# Mutating a minibinder against a DUF6916 protein

The target is a DUF6916 domain-containing protein from Pseudomonadota, or possibly one domain of it. Its site combines a face of beta strands with neighboring loops, where a 91-residue minibinder sits.

Target sequence: MHPSLELFTPLLGTDFTVETQAGPVVLRLEGCTEAPRRGLPEQFRAPLSLIFSGPRQPILAQDNFAVEHPVLAHQVWCIAPVMPPLPGTQGSVATPPDRQRYQVLFA

Starting binder: SNKKYWIVILINDEVIIIELDDDGDAETDDDVEADAEFLDDDTISLDLTIDGIEYDLTVTKQDNGSFLVTDLTASDGGDYPPQVRMHTLDN

The two are predicted to dock like this:
């Protein structure tokens, strides 16, 4: 699987199941954003960021997790909890305030 | 040495890309200042200034290929958990 805006944009709002030691945790894809290359050599991809929301508990600590989705083959992603963006931040992806925010970086 | 490194840092909702050589000489966009020091083969000390906020952090490559960030401080006292990736090219 090659991560891309084209791949993930149709998957916005859908559920991704993360396998954890305590059982599955369901995350919802809230956004996908591609960053400018800013001089990266062509053999390396433009960075892509995915924003997910999940339940307040349990909170997933940053780690590599197995991820399942009906459209995707089996994946292993580094998923990290992150703070909501600062007020007034332009172009940031919003997450519901009652859910835990997570980020995945493909770089 | 003939190695170049690119550090991709996601911090405070911004993606920053830093080009380094073996000596720790760093290049980045005009609006970002970066200083780097290799503490050992797997560990880099970074000092970044982005939009007036100075971040000091240590990045350590782990055995599983991920990167651990420690000793993170920001000049405004904020909490900004980052993600880090590194690319390298050999000659």

All structures and mutation effects here are computed, not measured. Each mutant is built on and compared with the baseline, the best design so far. Mutated residues always belong to the binder.

## 1. Positions 29, 64 and 87

This mutant has glutamate in place of Asp29 and tyrosine in place of both Asn64 and His87. Asp29 forms a salt bridge with target Arg38, binder Asn64 grazes target Asn64, and His87 rests on target Phe44. The mutant is predicted to grip less tightly. It finds no reliable pose, so the cause is unclear.

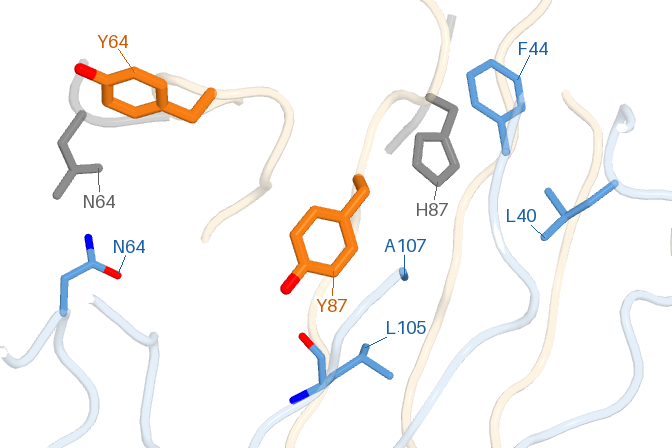
Tyr87 and Tyr64 overlaid on the baseline pose with target Phe44 and Asn64, showing old side chains in gray, new in orange and target residues in blue. Here and below, any dashes link polar atoms that lie close in one sampled model; the text goes by what most predictions agree on, which may be fewer bonds.

## 2. Positions 6 and 10

Here tyrosine is in place of Trp6, which covers target Leu40, Pro41 and Phe44, and glutamine in place of Leu10, which contacts target Gln103 and Leu105. The modeled complex is about as stable, and the baseline stays. Tyr6 loses Phe44 while Gln10 adds a hydrogen bond to Gln103, so the effects may offset.

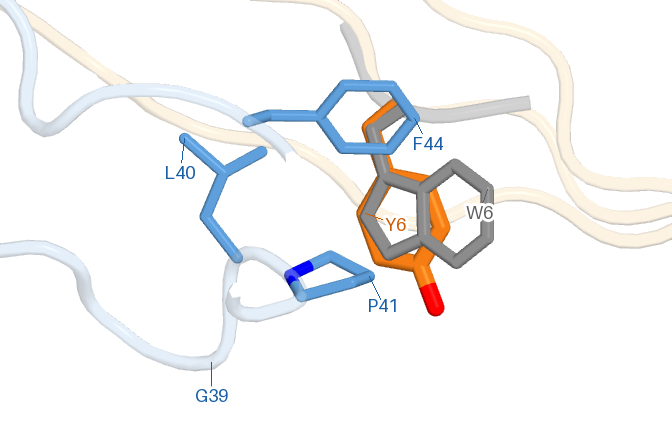
Tyrosine in place of Trp6, with target Leu40, Pro41 and Phe44.

## 3. Positions 80, 85 and 89

The mutations are tryptophan in place of Tyr80, proline in place of Arg85 and glutamate in place of Leu89. Tyr80 skims target Leu86, Arg85 hydrogen-bonds to target Leu105's backbone, and Leu89 lies against target Pro41, Gln43 and Phe44. Predicted binding weakens. No dependable pose emerges; proline in a strand and charge on a hydrophobic patch are both plausible causes.

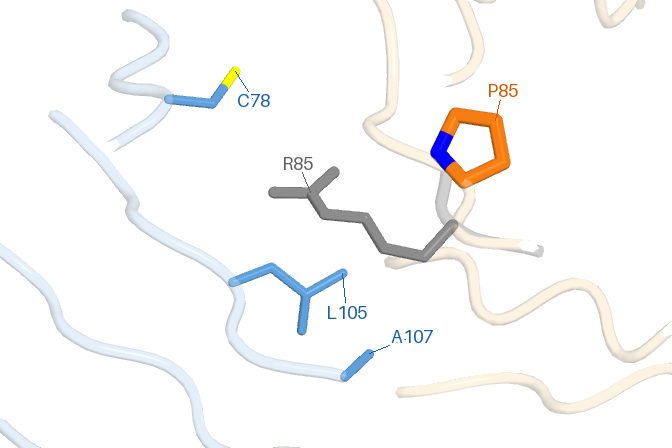
Proline in place of Arg85, overlaid on the baseline pose with target Leu105 and Ala107.

## 4. Positions 66 and 67

This mutant carries asparagine in place of Ser66, which has no lasting contact, and aspartate in place of Phe67, which brushes target Gln62. It is predicted to grip more tightly and becomes the baseline. Asn66 hydrogen-bonds to target Asn64 and the Val76 backbone and rests on Cys78, while Asp67 stays peripheral. This anchor probably helps, though neither mutation is tested alone.

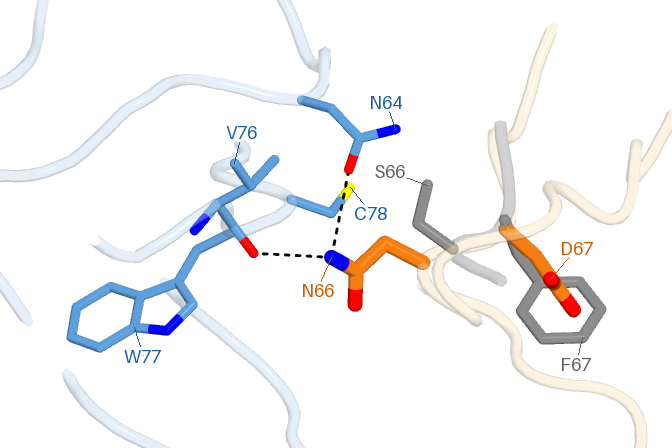
Asn66 and Asp67 with target Asn64, Val76 and Cys78, and the old binder overlaid on the new pose.

## 5. Positions 13, 85 and 89

Asparagine goes in place of both Asp13 and Leu89, and glutamine in place of Arg85. Asp13 now pairs with target Arg101, Arg85 contacts target Leu105 and Ala107, and Leu89 covers the target's Phe44 patch. The modeled complex is destabilized. Asn13 trades the salt bridge for hydrogen bonds, Gln85 loses its packing on Leu105, and Asn89 leaves the patch. Any of these could contribute.

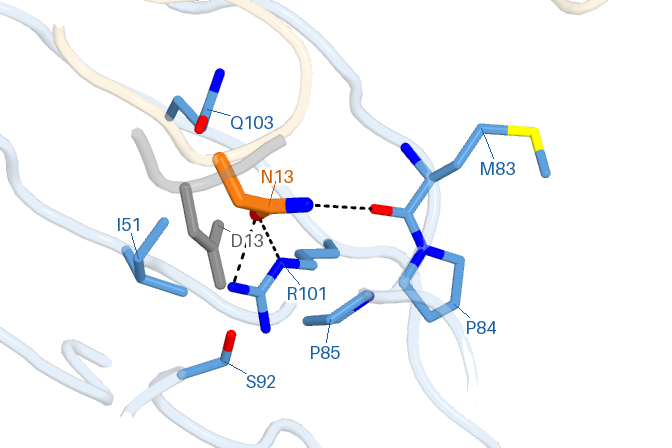
Asparagine in place of Asp13, with target Met83, Pro85 and Arg101.

## 6. Positions 69, 85 and 89

This mutant has isoleucine in place of Val69, serine in place of Arg85 and methionine in place of Leu89. Val69 grazes target Gln62; the others contact target Leu105 and Phe44, respectively. Computed binding falls below the baseline. Ile69 remains marginal and Met89 loses target Gln43. Ser85 seems too short to keep the hydrogen bond to Leu105.

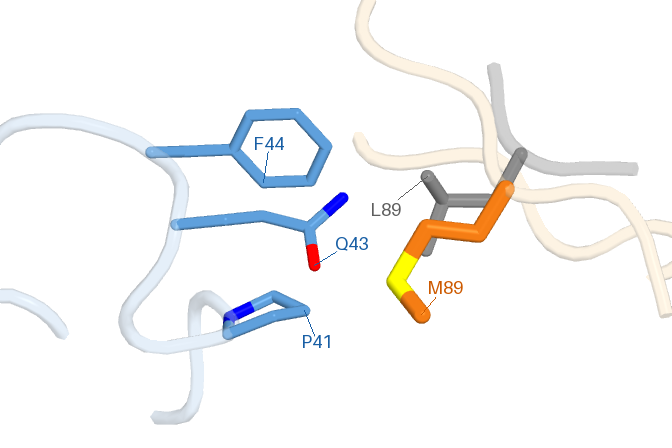
Methionine in place of Leu89, with target Pro41, Gln43 and Phe44.

## 7. Positions 17 and 66

Valine is in place of Ile17, which contacts target Arg37, Leu40 and Pro47, and aspartate in place of Asn66, which bonds to target Asn64 and Val76. The predicted grip loosens. Val17 reaches only Arg38 and Leu40. Asp66 loses the hydrogen bonds, plausibly because its carboxylate cannot donate one as an amide does.

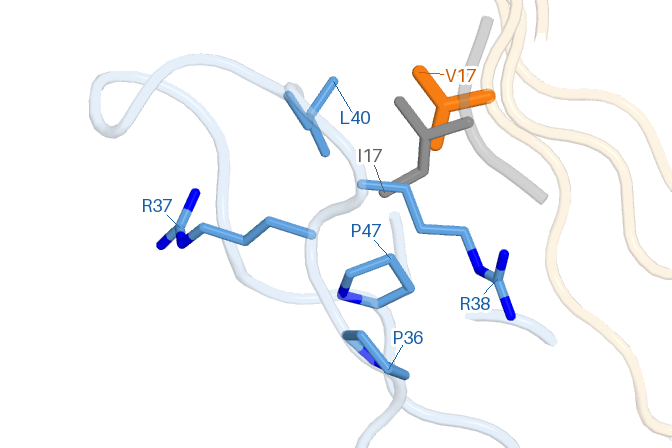
Valine in place of Ile17, with target Arg37, Arg38, Leu40 and Pro47.

## 8. Positions 80 and 85

The mutations are isoleucine in place of Tyr80, now lying across target Pro81, Val82 and Met83, and histidine in place of Arg85, beside target Leu105 and Ala107. The modeled complex is less stable. His85 preserves arginine's contacts but Ile80 keeps only Pro81, suggesting that the broad ring matters.

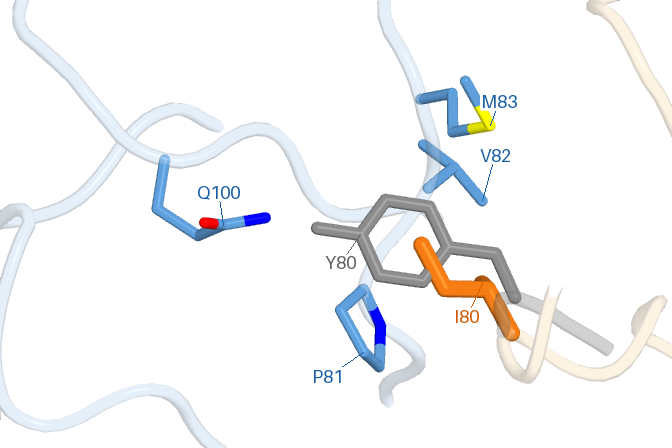
Isoleucine in place of Tyr80, with target Pro81, Val82 and Met83.

## 9. Positions 80 and 89

Here alanine is in place of Tyr80, on the target's Pro81 to Met83 stretch, and aspartate in place of Leu89, on its Phe44 patch. Predicted binding is weaker. Ala80 retains only Met83 and Asp89 hardly reaches target Gln43, so lost hydrophobic cover is the likely reason.

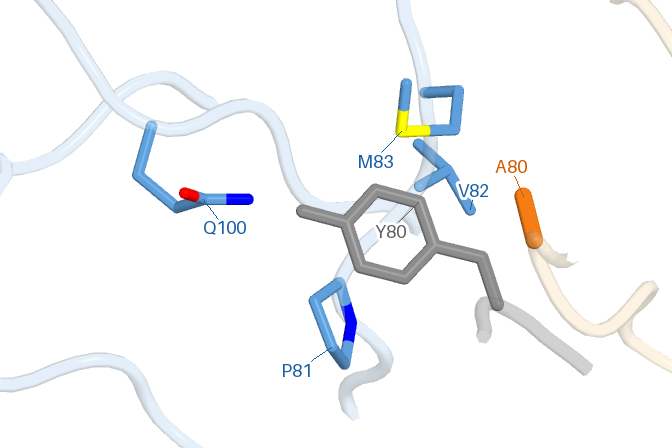
Alanine in place of Tyr80, with target Pro81, Val82 and Met83.

## 10. Positions 15 and 64

This mutant has methionine in place of Val15, which sits on target Ala35 and Pro47, and tyrosine in place of binder Asn64, which skims target Asn64 and Val76. It is predicted to grip about as tightly, and the baseline stays. Met15 adds target Leu105, but Tyr64 makes no lasting contact and hydrogen bonds lost elsewhere may cancel any gain.

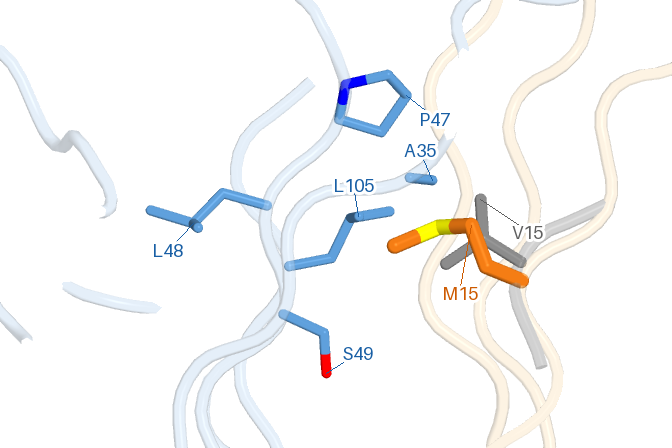
Methionine in place of Val15, with target Ala35, Pro47 and Leu105.

## 11. Position 83

Threonine goes in place of Gln83, which contacts target Ala80 and Leu105 and hydrogen-bonds to target Gln103's backbone. The modeled complex is stabilized, making this the baseline. Thr83 bonds to Gln103 and keeps Leu105, and binder Leu10 gains a backbone hydrogen bond to Gln103. The compact, strand-favoring residue may let the surfaces seat better.

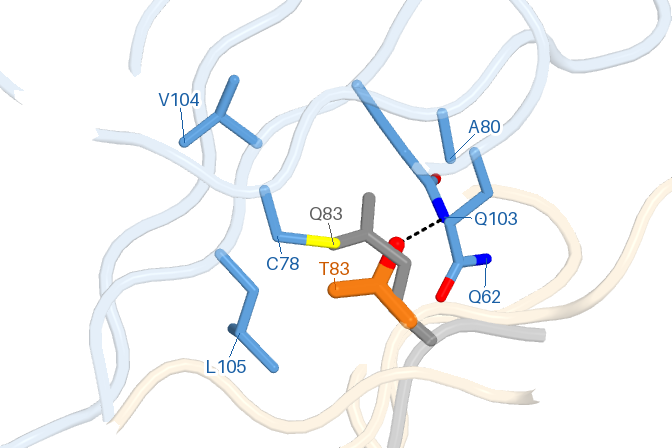
Threonine in place of Gln83, with target Ala80, Gln103 and Leu105.

## 12. Positions 29, 87 and 89

The mutations are glutamate in place of Asp29, leucine in place of His87 and isoleucine in place of Leu89. Asp29 no longer holds a contact; the other two rest on target Phe44. Predicted binding improves, and all three join the baseline. The longer Glu29 forms a salt bridge with target Arg38, while Leu87 and Ile89 keep their predecessors' contacts. Charge pairing and a more hydrophobic surface may both help.

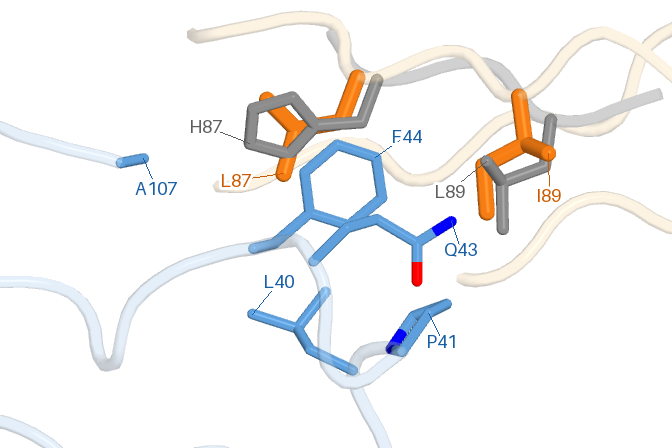
Ile89 and Leu87 with target Pro41, Gln43 and Phe44.

## 13. Position 88

Valine is in place of Thr88, which grazes target Phe44. The predicted grip is essentially unchanged, so the baseline stays. Val88 is equally peripheral, which probably explains why exchanging hydroxyl for methyl matters little.

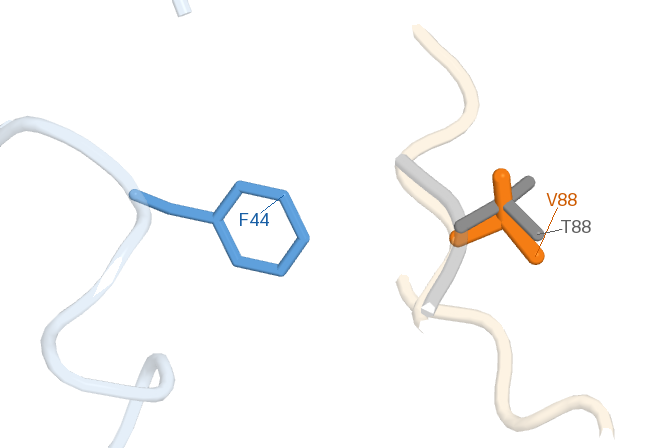
Valine in place of Thr88, with target Phe44.

## 14. Positions 10 and 28

This mutant has glutamine in place of Leu10, which contacts target Ser49, Gln103 and Leu105, and valine in place of Thr28, which has no stable contact. The modeled complex is greatly destabilized. Gln10 hydrogen-bonds to Ser49, but its backbone bond to Gln103 disappears, as do the binder's backbone bonds to target Gln62 and Asn64. Val28 makes no contact, so any effect it has is probably indirect.

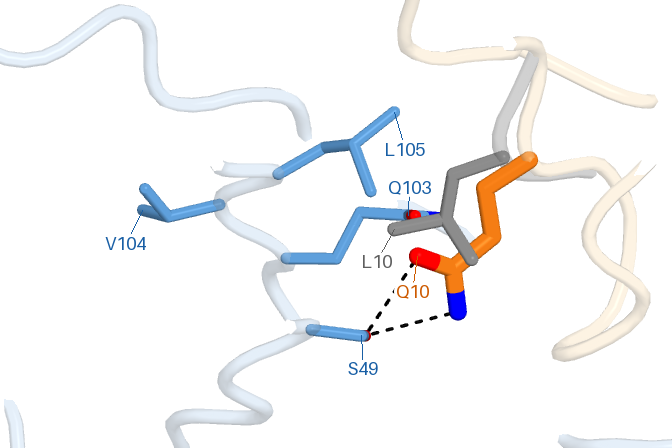
Glutamine in place of Leu10, with target Ser49, Gln103 and Leu105.

## 15. Position 10

Glutamine in place of Leu10, against target Ser49, Gln103 and Leu105, is now the only mutation. Predicted binding weakens. Gln10 hydrogen-bonds to Ser49 and Gln103 but loses Leu105, a contact it keeps in the neutral mutant 2. Hydrophobic packing seems worth more on this baseline, and the larger drop in mutant 14 suggests an added cost from Val28.

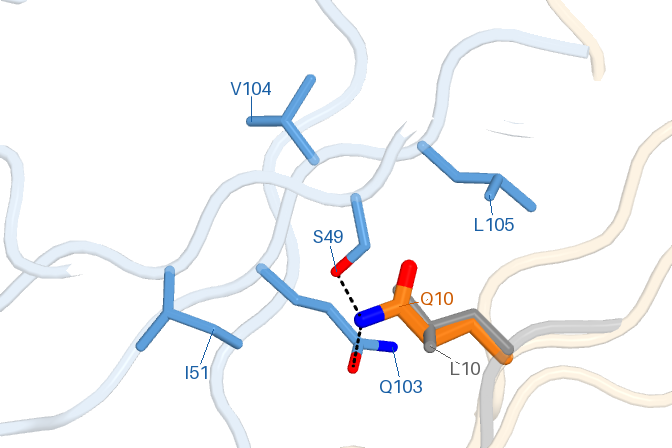
Glutamine in place of Leu10, with target Ser49, Ile51, Gln103 and Leu105.

## 16. Positions 27 and 72

Lysine goes in place of Glu27 and phenylalanine in place of Leu72; neither original holds a target contact. The mutant is predicted to grip more tightly and becomes the baseline. The new residues also stay off the target, so contacts do not explain the gain.

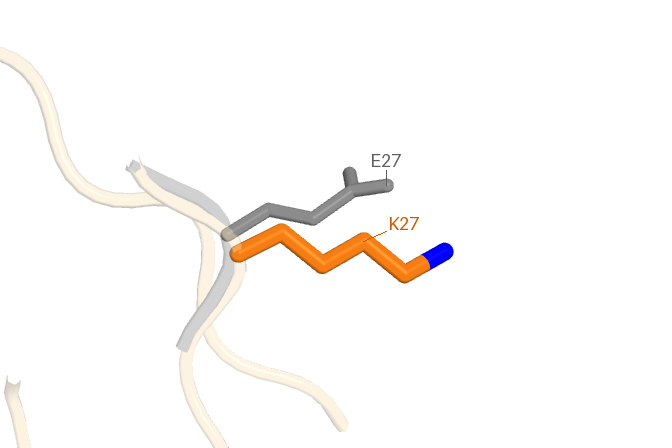
Lysine in place of Glu27, with no target residue close enough to draw.

## 17. Position 15

Arginine is in place of Val15, which sits on target Ala35 and Pro47. The modeled complex is strongly destabilized. Arg15 keeps both contacts and hydrogen-bonds to target Pro36's backbone, but lies close to target Arg38. Charge repulsion is the likely cause, since uncharged methionine is tolerated in mutant 10.

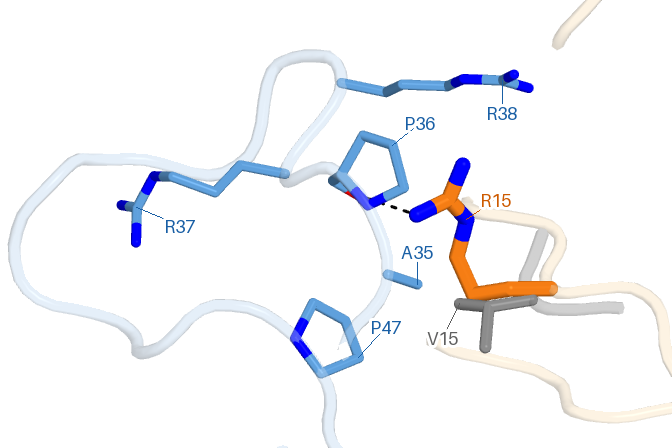
Arginine in place of Val15, with target Ala35, Pro36, Arg38 and Pro47.

## What the target wants

Mutant 16 is the best design, with a confidently modeled interface and predicted binding far better than the start. It carries Lys27, Glu29, Asn66, Asp67, Phe72, Thr83, Leu87 and Ile89.

Final binder: SNKKYWIVILINDEVIIIELDDDGDAKTEDDVEADAEFLDDDTISLDLTIDGIEYDLTVTKQDNGNDLVTDFTASDGGDYPPTVRMLTIDN

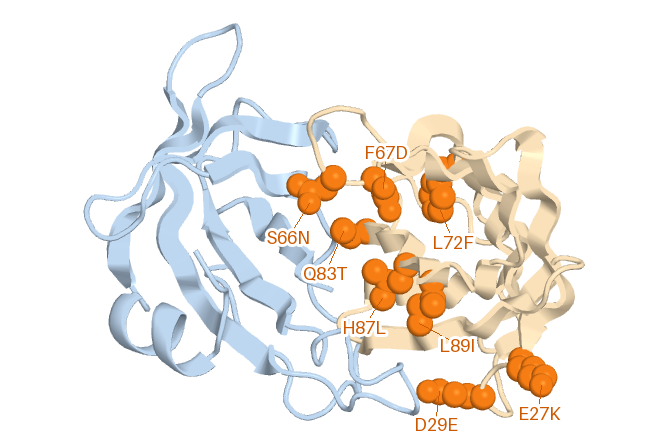
The final complex, with the target pale blue, the binder pale orange and mutated side chains as orange spheres.

The predictions favor hydrophobic binder residues 6, 8, 87 and 89 over the target's Leu40, Pro41, Phe44 and Ala107. They also favor leucine at 10 against target Leu105, uncharged nonpolar residues at 15 and 17 by the target's Ala35 to Pro47 loop, and tyrosine at 80 across target Pro81 to Met83.

Among polar contacts, they favor threonine at 83 for target Gln103, asparagine at 66 for target Asn64 and Val76, a long side chain at 85 along target Leu105, and acids at 13 and 29 for target Arg101 and Arg38.

They disfavor positive charge at 15 and, on the later baseline, glutamine at 10. Polar residues at 89, smaller ones at 80 and aspartate at 66 also look unfavorable, though these are tested only alongside other mutations.